# Fitting a minibinder to a fern Bet v I domain

Target, a Bet v I/Major latex protein domain-containing protein from Adiantum capillus-veneris: MKRVDHDVPTAHPVEEVWRVWIKNFQASLPRIVPEHYSSIDYLDGPPLAPGGIFLVKYNTASFPHFDSITARWDVIDHDKYCFKVAILEGGHLGEHSSVKNLSYSAQLVPGPEPNTCITKWTFEYDESIDHDFYEFIKEEMSIFGAAIESHMWSSRSST

Starting minibinder, 90 residues: SVEERIRRAIELIERALELAEDERVRRDLREAIELLRRVLEGESARIVESPDVLLVRVSDTYQFFISDNFVIVVAPDAIYGLLYENPRIR

Structure prediction before any mutation:
């Protein structure tokens, strides 16, 4: 099993990053980053709780090797601001990367300054045919973080 | 150091600019380089450090996520992911 750790900063408090990203997960991401996410649909199990299963459809103009992933919350803790998602089908499990047993975990923590947040990502997988998979996954999560940061910054005048 | 990370980010953006053909992309990358150079010369910027990524906010519309392996440029009209080409090409 391989493990990749990657920390991404945002200039917003932990609770607000969690609310924008996780509490509004299904509605927010396709609206915020339509060039990457076409839709996020709940499929089965308890929504936003362990055992819940969801489908992410990508914008295939931006991701010609992906069209969707099916994922499951293995852990989601709205009080500790952490989660673990197992990738069940699609995405990096497909022919291009052939990753096996892929999971994404994150813990949000206060950053080095007031009103900042660090998302501490962990990616776990057994193998991949793509030698650069760990570099791409770090960039992928950082693009995701950048999109969240950009959205929250654009909206900063809200009360 | 923060300064060294910004210098390396400028180098990567410059290489991406050499490869870019779309004029809108070229404009955004040129602006990104200029803004980061101003930060190196002492212009004010919001900087948030983490172990792997440096967030630099230069203006209301440009933000940078700088890593050893990539730079993400957040421009008004797009988000660019720029990978270092050693050993791969983007």
């Amino acid at each position: 099993m391989k493990r990749v750790d990657h920390d991404v900063p945002t200039a917003h408090p932990v609770e607000e990053v969690w609310r924008v990203w996780i509490k509004n997960f299904q509605a927010s991401l396709p609206r915020i980053v339509p060039e990457h996410y076409s839709s996020i649909d709940y499929l089965d199990g308890p929504p936003l709780a362990p055992g819940g299963i969801f489908l992410v459809k990508y914008n295939t103009a931006s991701f010609p090797h992906f069209d969707s992933i099916t994922a499951r919350w293995d852990v989601i803790d709205h009080d500790k601001y952490c989660f673990k998602v197992a990738i069940l089908e699609g995405g990096h499990l497909g022919e291009h990367s052939s990753v096996k047993n892929l999971s994404y975990s994150a813990q949000l923590v206060p950053g080095p300054e007031p009103n900042t947040c660090i998302t501490k990502w962990t990616f776990e997988y057994d193998e991949s045919i793509d030698h650069d998979f760990y570099e791409f996954i770090k960039e992928e999560m950082s693009i995701f973080g950048a999109a969240i940061e950009s959205h929250m910054w654009s909206s900063r005048s809200s009360t | 150091s923060v300064e060294e990370r910004i210098r390396r980010a400028i180098e990567l953006i410059e290489r991406a600019l050499e490869l870019a053909e779309d004029e809108r992309v070229r404009r955004d990358l040129r602006e990104a380089i200029e803004l980061l150079r101003r930060v190196l010369e002492g212009e004010s910027a919001r900087i948030v450090e983490s172990p792997d990524v440096l967030l630099v906010r230069v203006s209301d519309t440009y933000q940078f996520f700088i890593s050893d392996n990539f730079v993400i440029v957040v421009a008004p009209d797009a988000i660019y992911g720029l990978l270092y080409e050693n050993p791969r090409i983007r």

The site on the target comprises a strand (Asp5 to Thr10), a helical stretch (Asp132 to Arg156) and loops around Glu35 and Pro114. The binder faces it with five strands and their loops. All structures and outcomes here are computed, and no experiment supports what they say about binding.

Each mutant is built on the incumbent, the best design so far, and compared with it. Mutations carry forward only when the mutant ranks higher.

## Strand 5 and the loop beyond

Problem: G81K gives a glycine in binder strand 5 a long, positive side chain. How does the mutant rank?

Solution: It ranks about the same, so the starting design stays. Gly81 only grazes target Glu139, whereas Lys81 forms salt bridges with target Glu139 and Glu140. These contacts do not explain the absence of a gain.

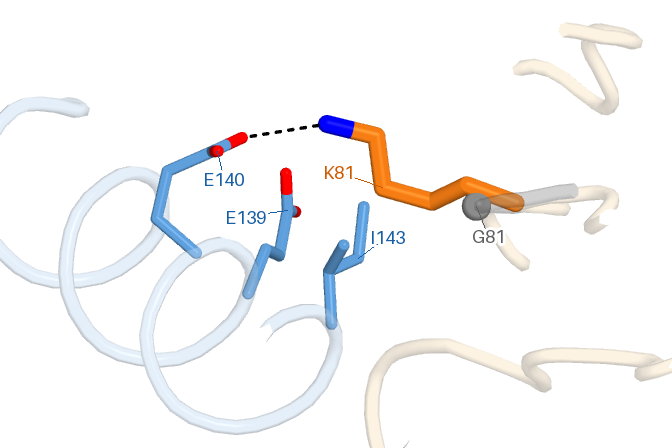
G81K beside target Glu139, Glu140 and Ile143, with the old side chain in gray, the new one in orange and target residues in blue. Only one of the repeated predictions is pictured each time, with dashes for its possible hydrogen bonds; some don't hold up in repeat predictions, and the text doesn't count them.

Problem: What comes of E85K, a charge reversal in the following binder loop?

Solution: The ranking hardly moves, and the mutation is dropped. Glu85 has no lasting partner on the target, while Lys85 pairs with target Asp132. The cost of shedding water may offset the attraction.

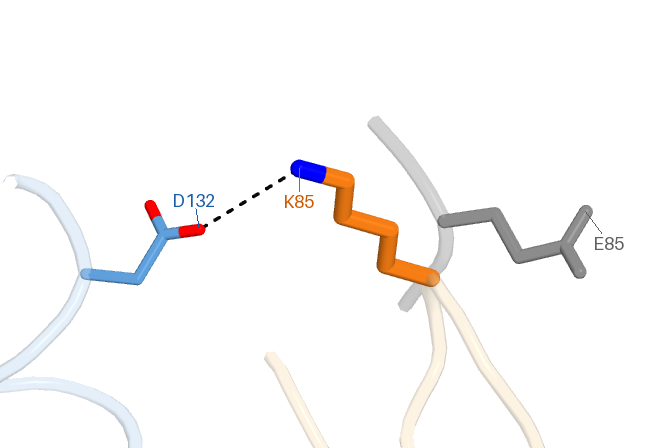
E85K with target Asp132.

## Across the binder's sheet

Problem: R46I, F65Y and I72T alter binder strands 1, 3 and 4 together. What is the result?

Solution: The mutant ranks lower and is discarded. In the incumbent, Arg46 pairs with target Glu113, Phe65 rests on target Ala146 and Glu149, and Ile72 lies against target Ser142 and Ile143. The mutant cannot be placed reliably on the target, so its contacts are unknown, and no single mutation can be blamed.

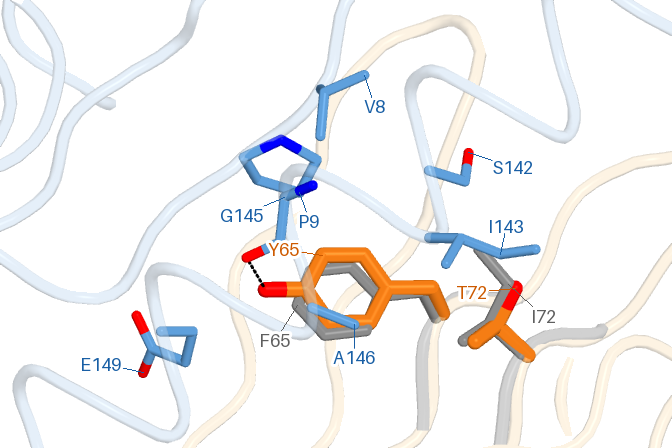
F65Y and I72T near target Val8, Ser142, Ile143, Ala146 and Glu149.

Problem: How does the binder fare with S50T in strand 1, Q63A in strand 3 and the loop mutation E85K?

Solution: It ranks higher and becomes the incumbent. Thr50 keeps serine's hydrogen bond to the target Asp7 backbone and its contacts with target Pro9 and Ile118, and now also packs against Asp7. Gln63 only skims the target helix, while Ala63 settles against target Trp153. Lys85 finds no steady partner here. Closer nonpolar packing may explain the gain, but the credit belongs to the set.

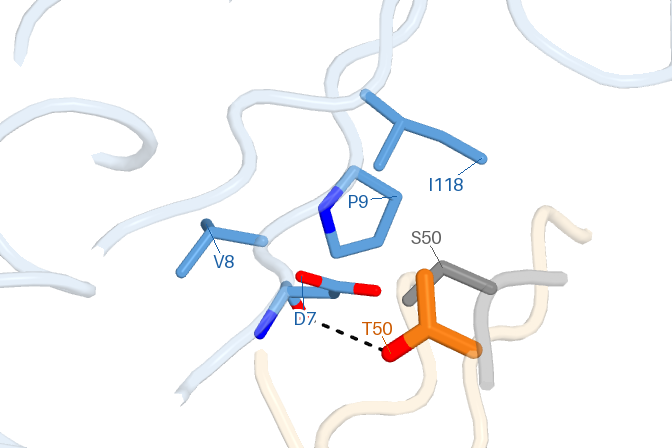
S50T with target Asp7, Val8, Pro9 and Ile118.

Problem: F70Y adds a hydroxyl to a ring on binder strand 4. Does it matter?

Solution: The mutant is predicted to bind more tightly and takes over as incumbent. Like phenylalanine, Tyr70 lies against target Lys138, Glu139 and Ser142, but it also reaches target His6 and hydrogen-bonds to both His6 and Ser142. The hydroxyl probably helps by linking polar groups on the target's strand and helix.

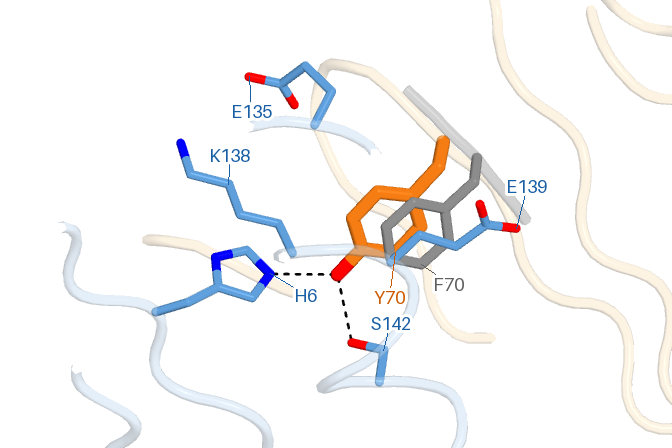
F70Y among target His6, Lys138, Glu139 and Ser142.

Problem: What does R46Y, an aromatic replacement on binder strand 1, do?

Solution: It is computed to be unfavorable, so Arg46 stays. In this incumbent, the arginine hydrogen-bonds to the backbone of target Pro114. Tyrosine instead leans on target Ala11 and Thr116, and binder Arg57 loses its salt bridge to target Glu149. Packing seems a poor substitute for these polar links.

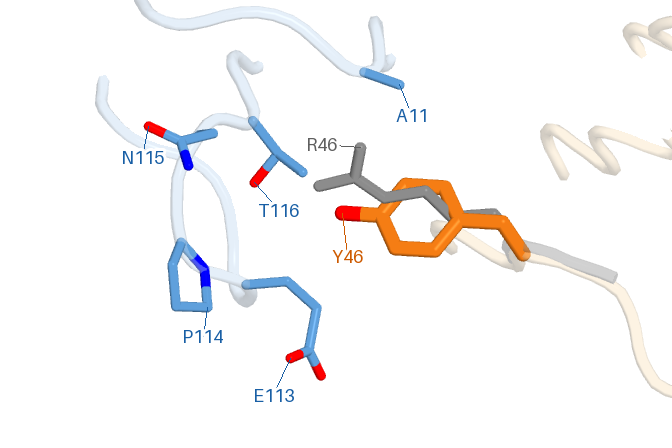
R46Y near target Ala11, Pro114 and Thr116.

Problem: Y70R trades the ring on binder strand 4 for a positive charge. How does it compare?

Solution: It ranks far lower, and Tyr70 is retained. Arg70 gains a salt bridge with target Glu139 but gives up the hydrogen bonds to target His6 and Ser142, and neighboring packing thins. A flexible, charged chain apparently cannot replace the ring's fit.

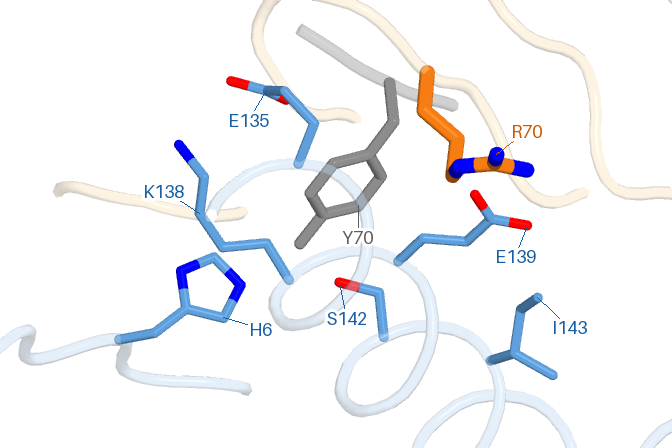
Y70R with target His6, Glu139 and Ser142.

## Aliphatic side chains on strand 5

Problem: L83V shortens a side chain on binder strand 5. What follows?

Solution: There is no appreciable change in rank, and Leu83 stays. Both side chains merely brush target Glu139, so little seems to be at stake.

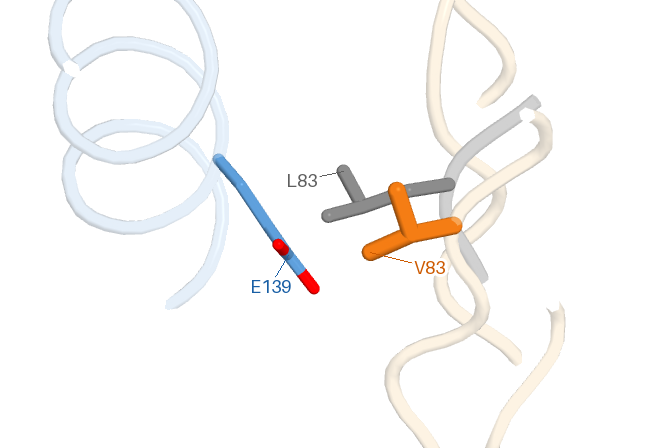
L83V beside target Glu139.

Problem: And I79A, on the same binder strand?

Solution: Predicted binding is weaker, so the incumbent stands. Ile79 packs against target Ala146 and makes a backbone hydrogen bond with target Glu35. Alanine keeps only a faint touch on Glu35, suggesting that the larger side chain both fills space and positions the strand.

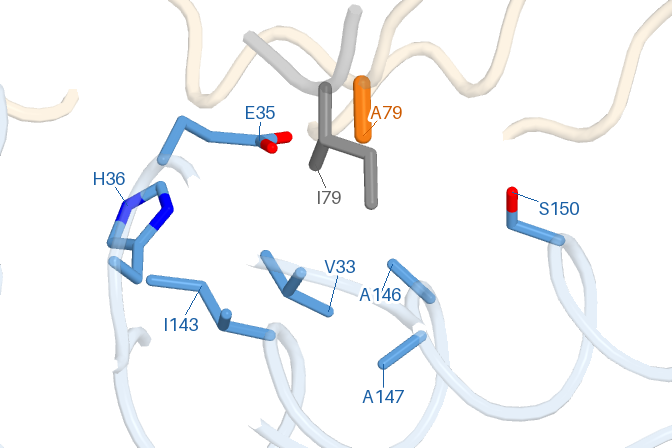
I79A near target Val33, Glu35 and Ala146.

## Along the target's strand and helix

Problem: What happens when V53I, F65W and Y70F are combined on binder strands 2, 3 and 4?

Solution: The combination is computed to be strongly unfavorable and is dropped. Ile53 keeps valine's contacts with target His6 and Pro9. Trp65 gains a hydrogen bond to the target Pro9 backbone but loses target Val8 and Gly145, while Phe70 forfeits the bonds to target His6 and Ser142. Undoing F70Y probably contributes, though the individual shares are unknown.

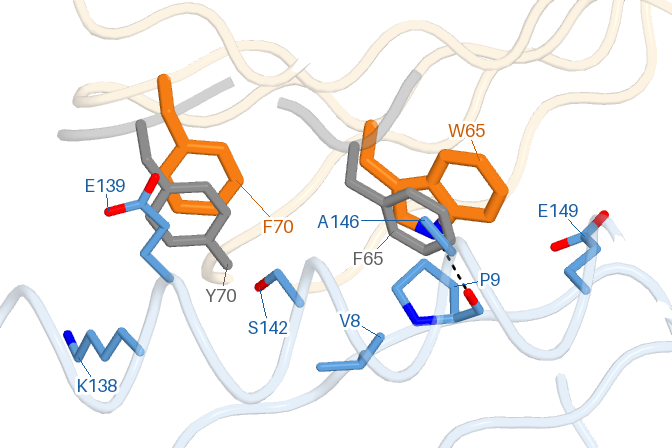
F65W and Y70F with target Val8, Pro9, Glu139, Ser142 and Ala146.

Problem: How does F65Y fare alone on binder strand 3?

Solution: It ranks lower, leaving Phe65 in place. Both rings contact target Val8, Gly145, Ala146 and Glu149, and tyrosine adds a hydrogen bond to the Gly145 backbone. The contacts do not explain the decline; perhaps burying the hydroxyl costs more than the bond returns.

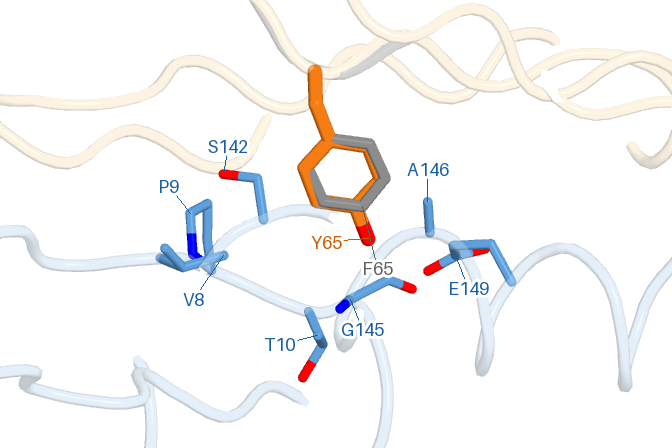
F65Y among target Val8, Gly145, Ala146 and Glu149.

## Loops at the interface

Problem: S67T adds a methyl group in the loop between binder strands 3 and 4. What is its effect?

Solution: The mutant is predicted to bind much more weakly and is rejected. Ser67 lightly touches target His6, while Thr67 has no persistent contact. Elsewhere, binder Tyr70 loses packing with target His6, and binder Ile72 with target Glu139. So large a drop may reflect a branched side chain distorting the loop.

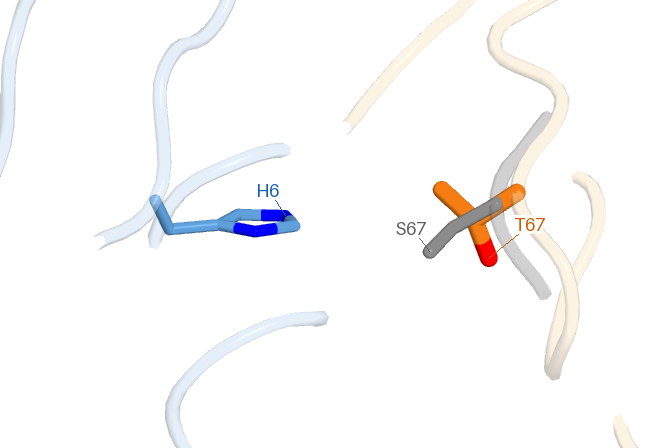
S67T with target His6.

Problem: D52W puts a large ring in the loop before binder strand 2. Which way does the ranking go?

Solution: The mutant ranks lower, and Asp52 remains. Aspartate sits near the like charge of target Asp7, yet hydrogen-bonds to that residue's backbone. Tryptophan removes the repulsion and spreads over target Asp5, His6 and Asp7 but loses the bond, which appears to matter more.

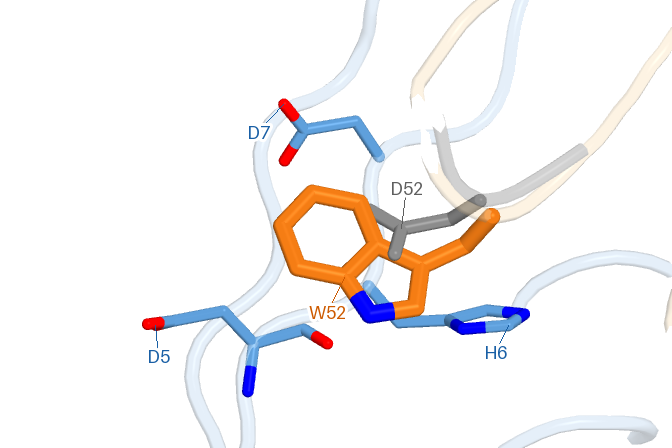
D52W beside target Asp5, His6 and Asp7.

Problem: What does R46I do by itself on binder strand 1?

Solution: It is computed to be highly unfavorable, so arginine is kept. Ile46 loses the hydrogen bond to the target Pro114 backbone and scarcely reaches target Thr116. Together with R46Y, this suggests that the target loop suits a long, flexible hydrogen-bond donor.

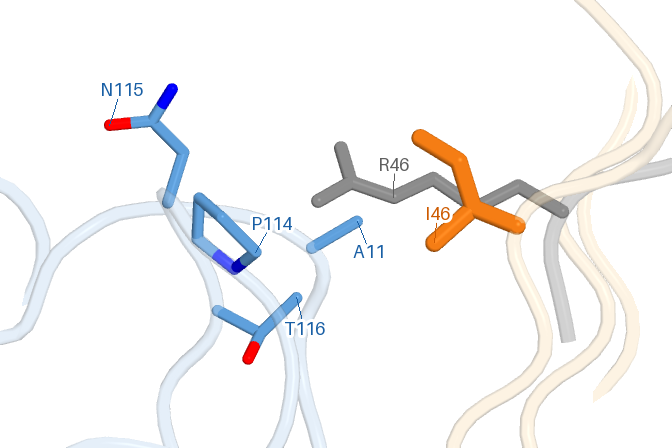
R46I near target Ala11, Pro114, Asn115 and Thr116.

## Strands 5 and 2

Problem: G81K is now made on strand 5 of a binder carrying S50T, Q63A, F70Y and E85K. How does it rank?

Solution: It ranks higher, making a new incumbent. Where glycine hardly meets target Glu139, Lys81 packs against it and forms a salt bridge. Binder Arg46 also gains a hydrogen bond to the target Ala11 backbone. Since G81K is neutral in the starting design, its value seems to depend on the surrounding residues.

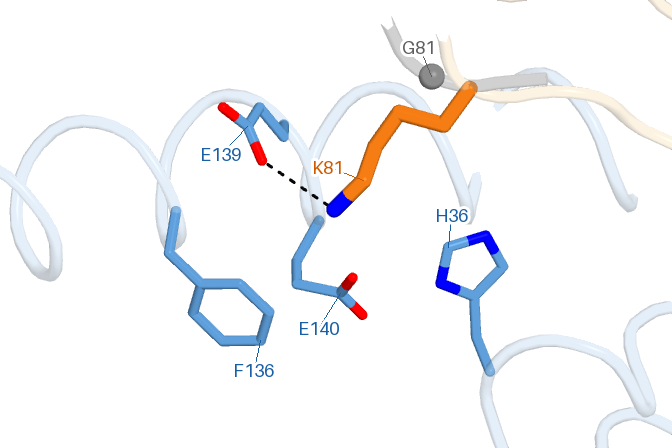
G81K with target His36, Phe136, Glu139 and Glu140.

Problem: V53D places a carboxylate on binder strand 2. What is the outcome?

Solution: Much weaker binding is predicted, and Val53 stays. Valine rests on target His6 and Pro9. Asp53 keeps the Pro9 contact and hydrogen-bonds to target His6 and Ser142, while binder Tyr70 loses its bond to His6. Aspartate probably competes with the tyrosine and buries a charge.

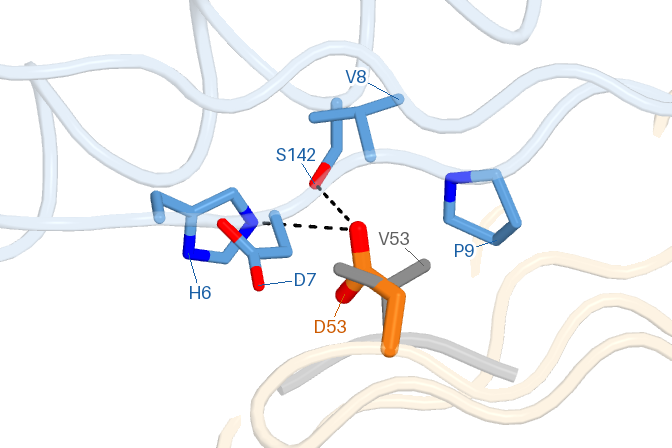
V53D near target His6, Pro9 and Ser142.

## The whole interface

The best design carries S50T, Q63A, F70Y, G81K and E85K. It ranks far higher than the start, and its interface is predicted with confidence.

Its sequence: SVEERIRRAIELIERALELAEDERVRRDLREAIELLRRVLEGESARIVETPDVLLVRVSDTYAFFISDNYVIVVAPDAIYKLLYKNPRIR

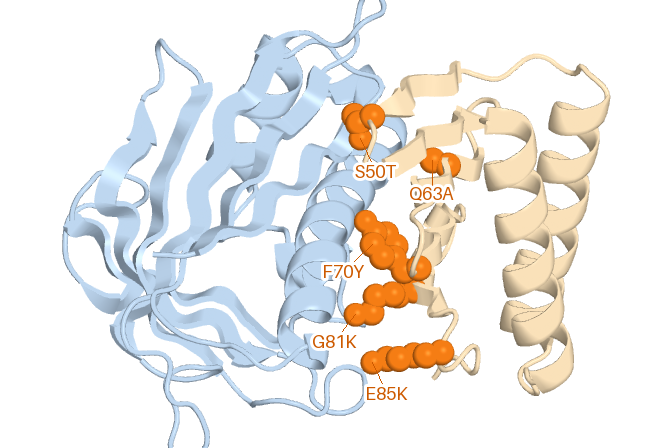
The final complex, with the target in pale blue, the binder in pale orange and side chains that differ from the start as orange spheres.

Along the target's strand, the predictions favor nonpolar binder residues (Val48, Val53 and Leu55) around target Pro9, with binder Thr50 and Asp52 bonding to the target Asp7 backbone. At the target's Pro114 loop, they prefer the reach and hydrogen bonds of binder Arg46.

Against the helix, they favor a plain phenyl ring at binder position 65, nonpolar bulk at 79, and a tyrosine at 70 that links target His6 and Ser142. In this setting, binder Lys81 usefully pairs with target Glu139.

The predictions disfavor a charge at binder positions 53 or 70, branching at 67, a hydroxyl on the ring at 65, and trading the hydrogen bonds at 46 or 52 for packing. An added polar contact is most promising where it preserves the fit around it.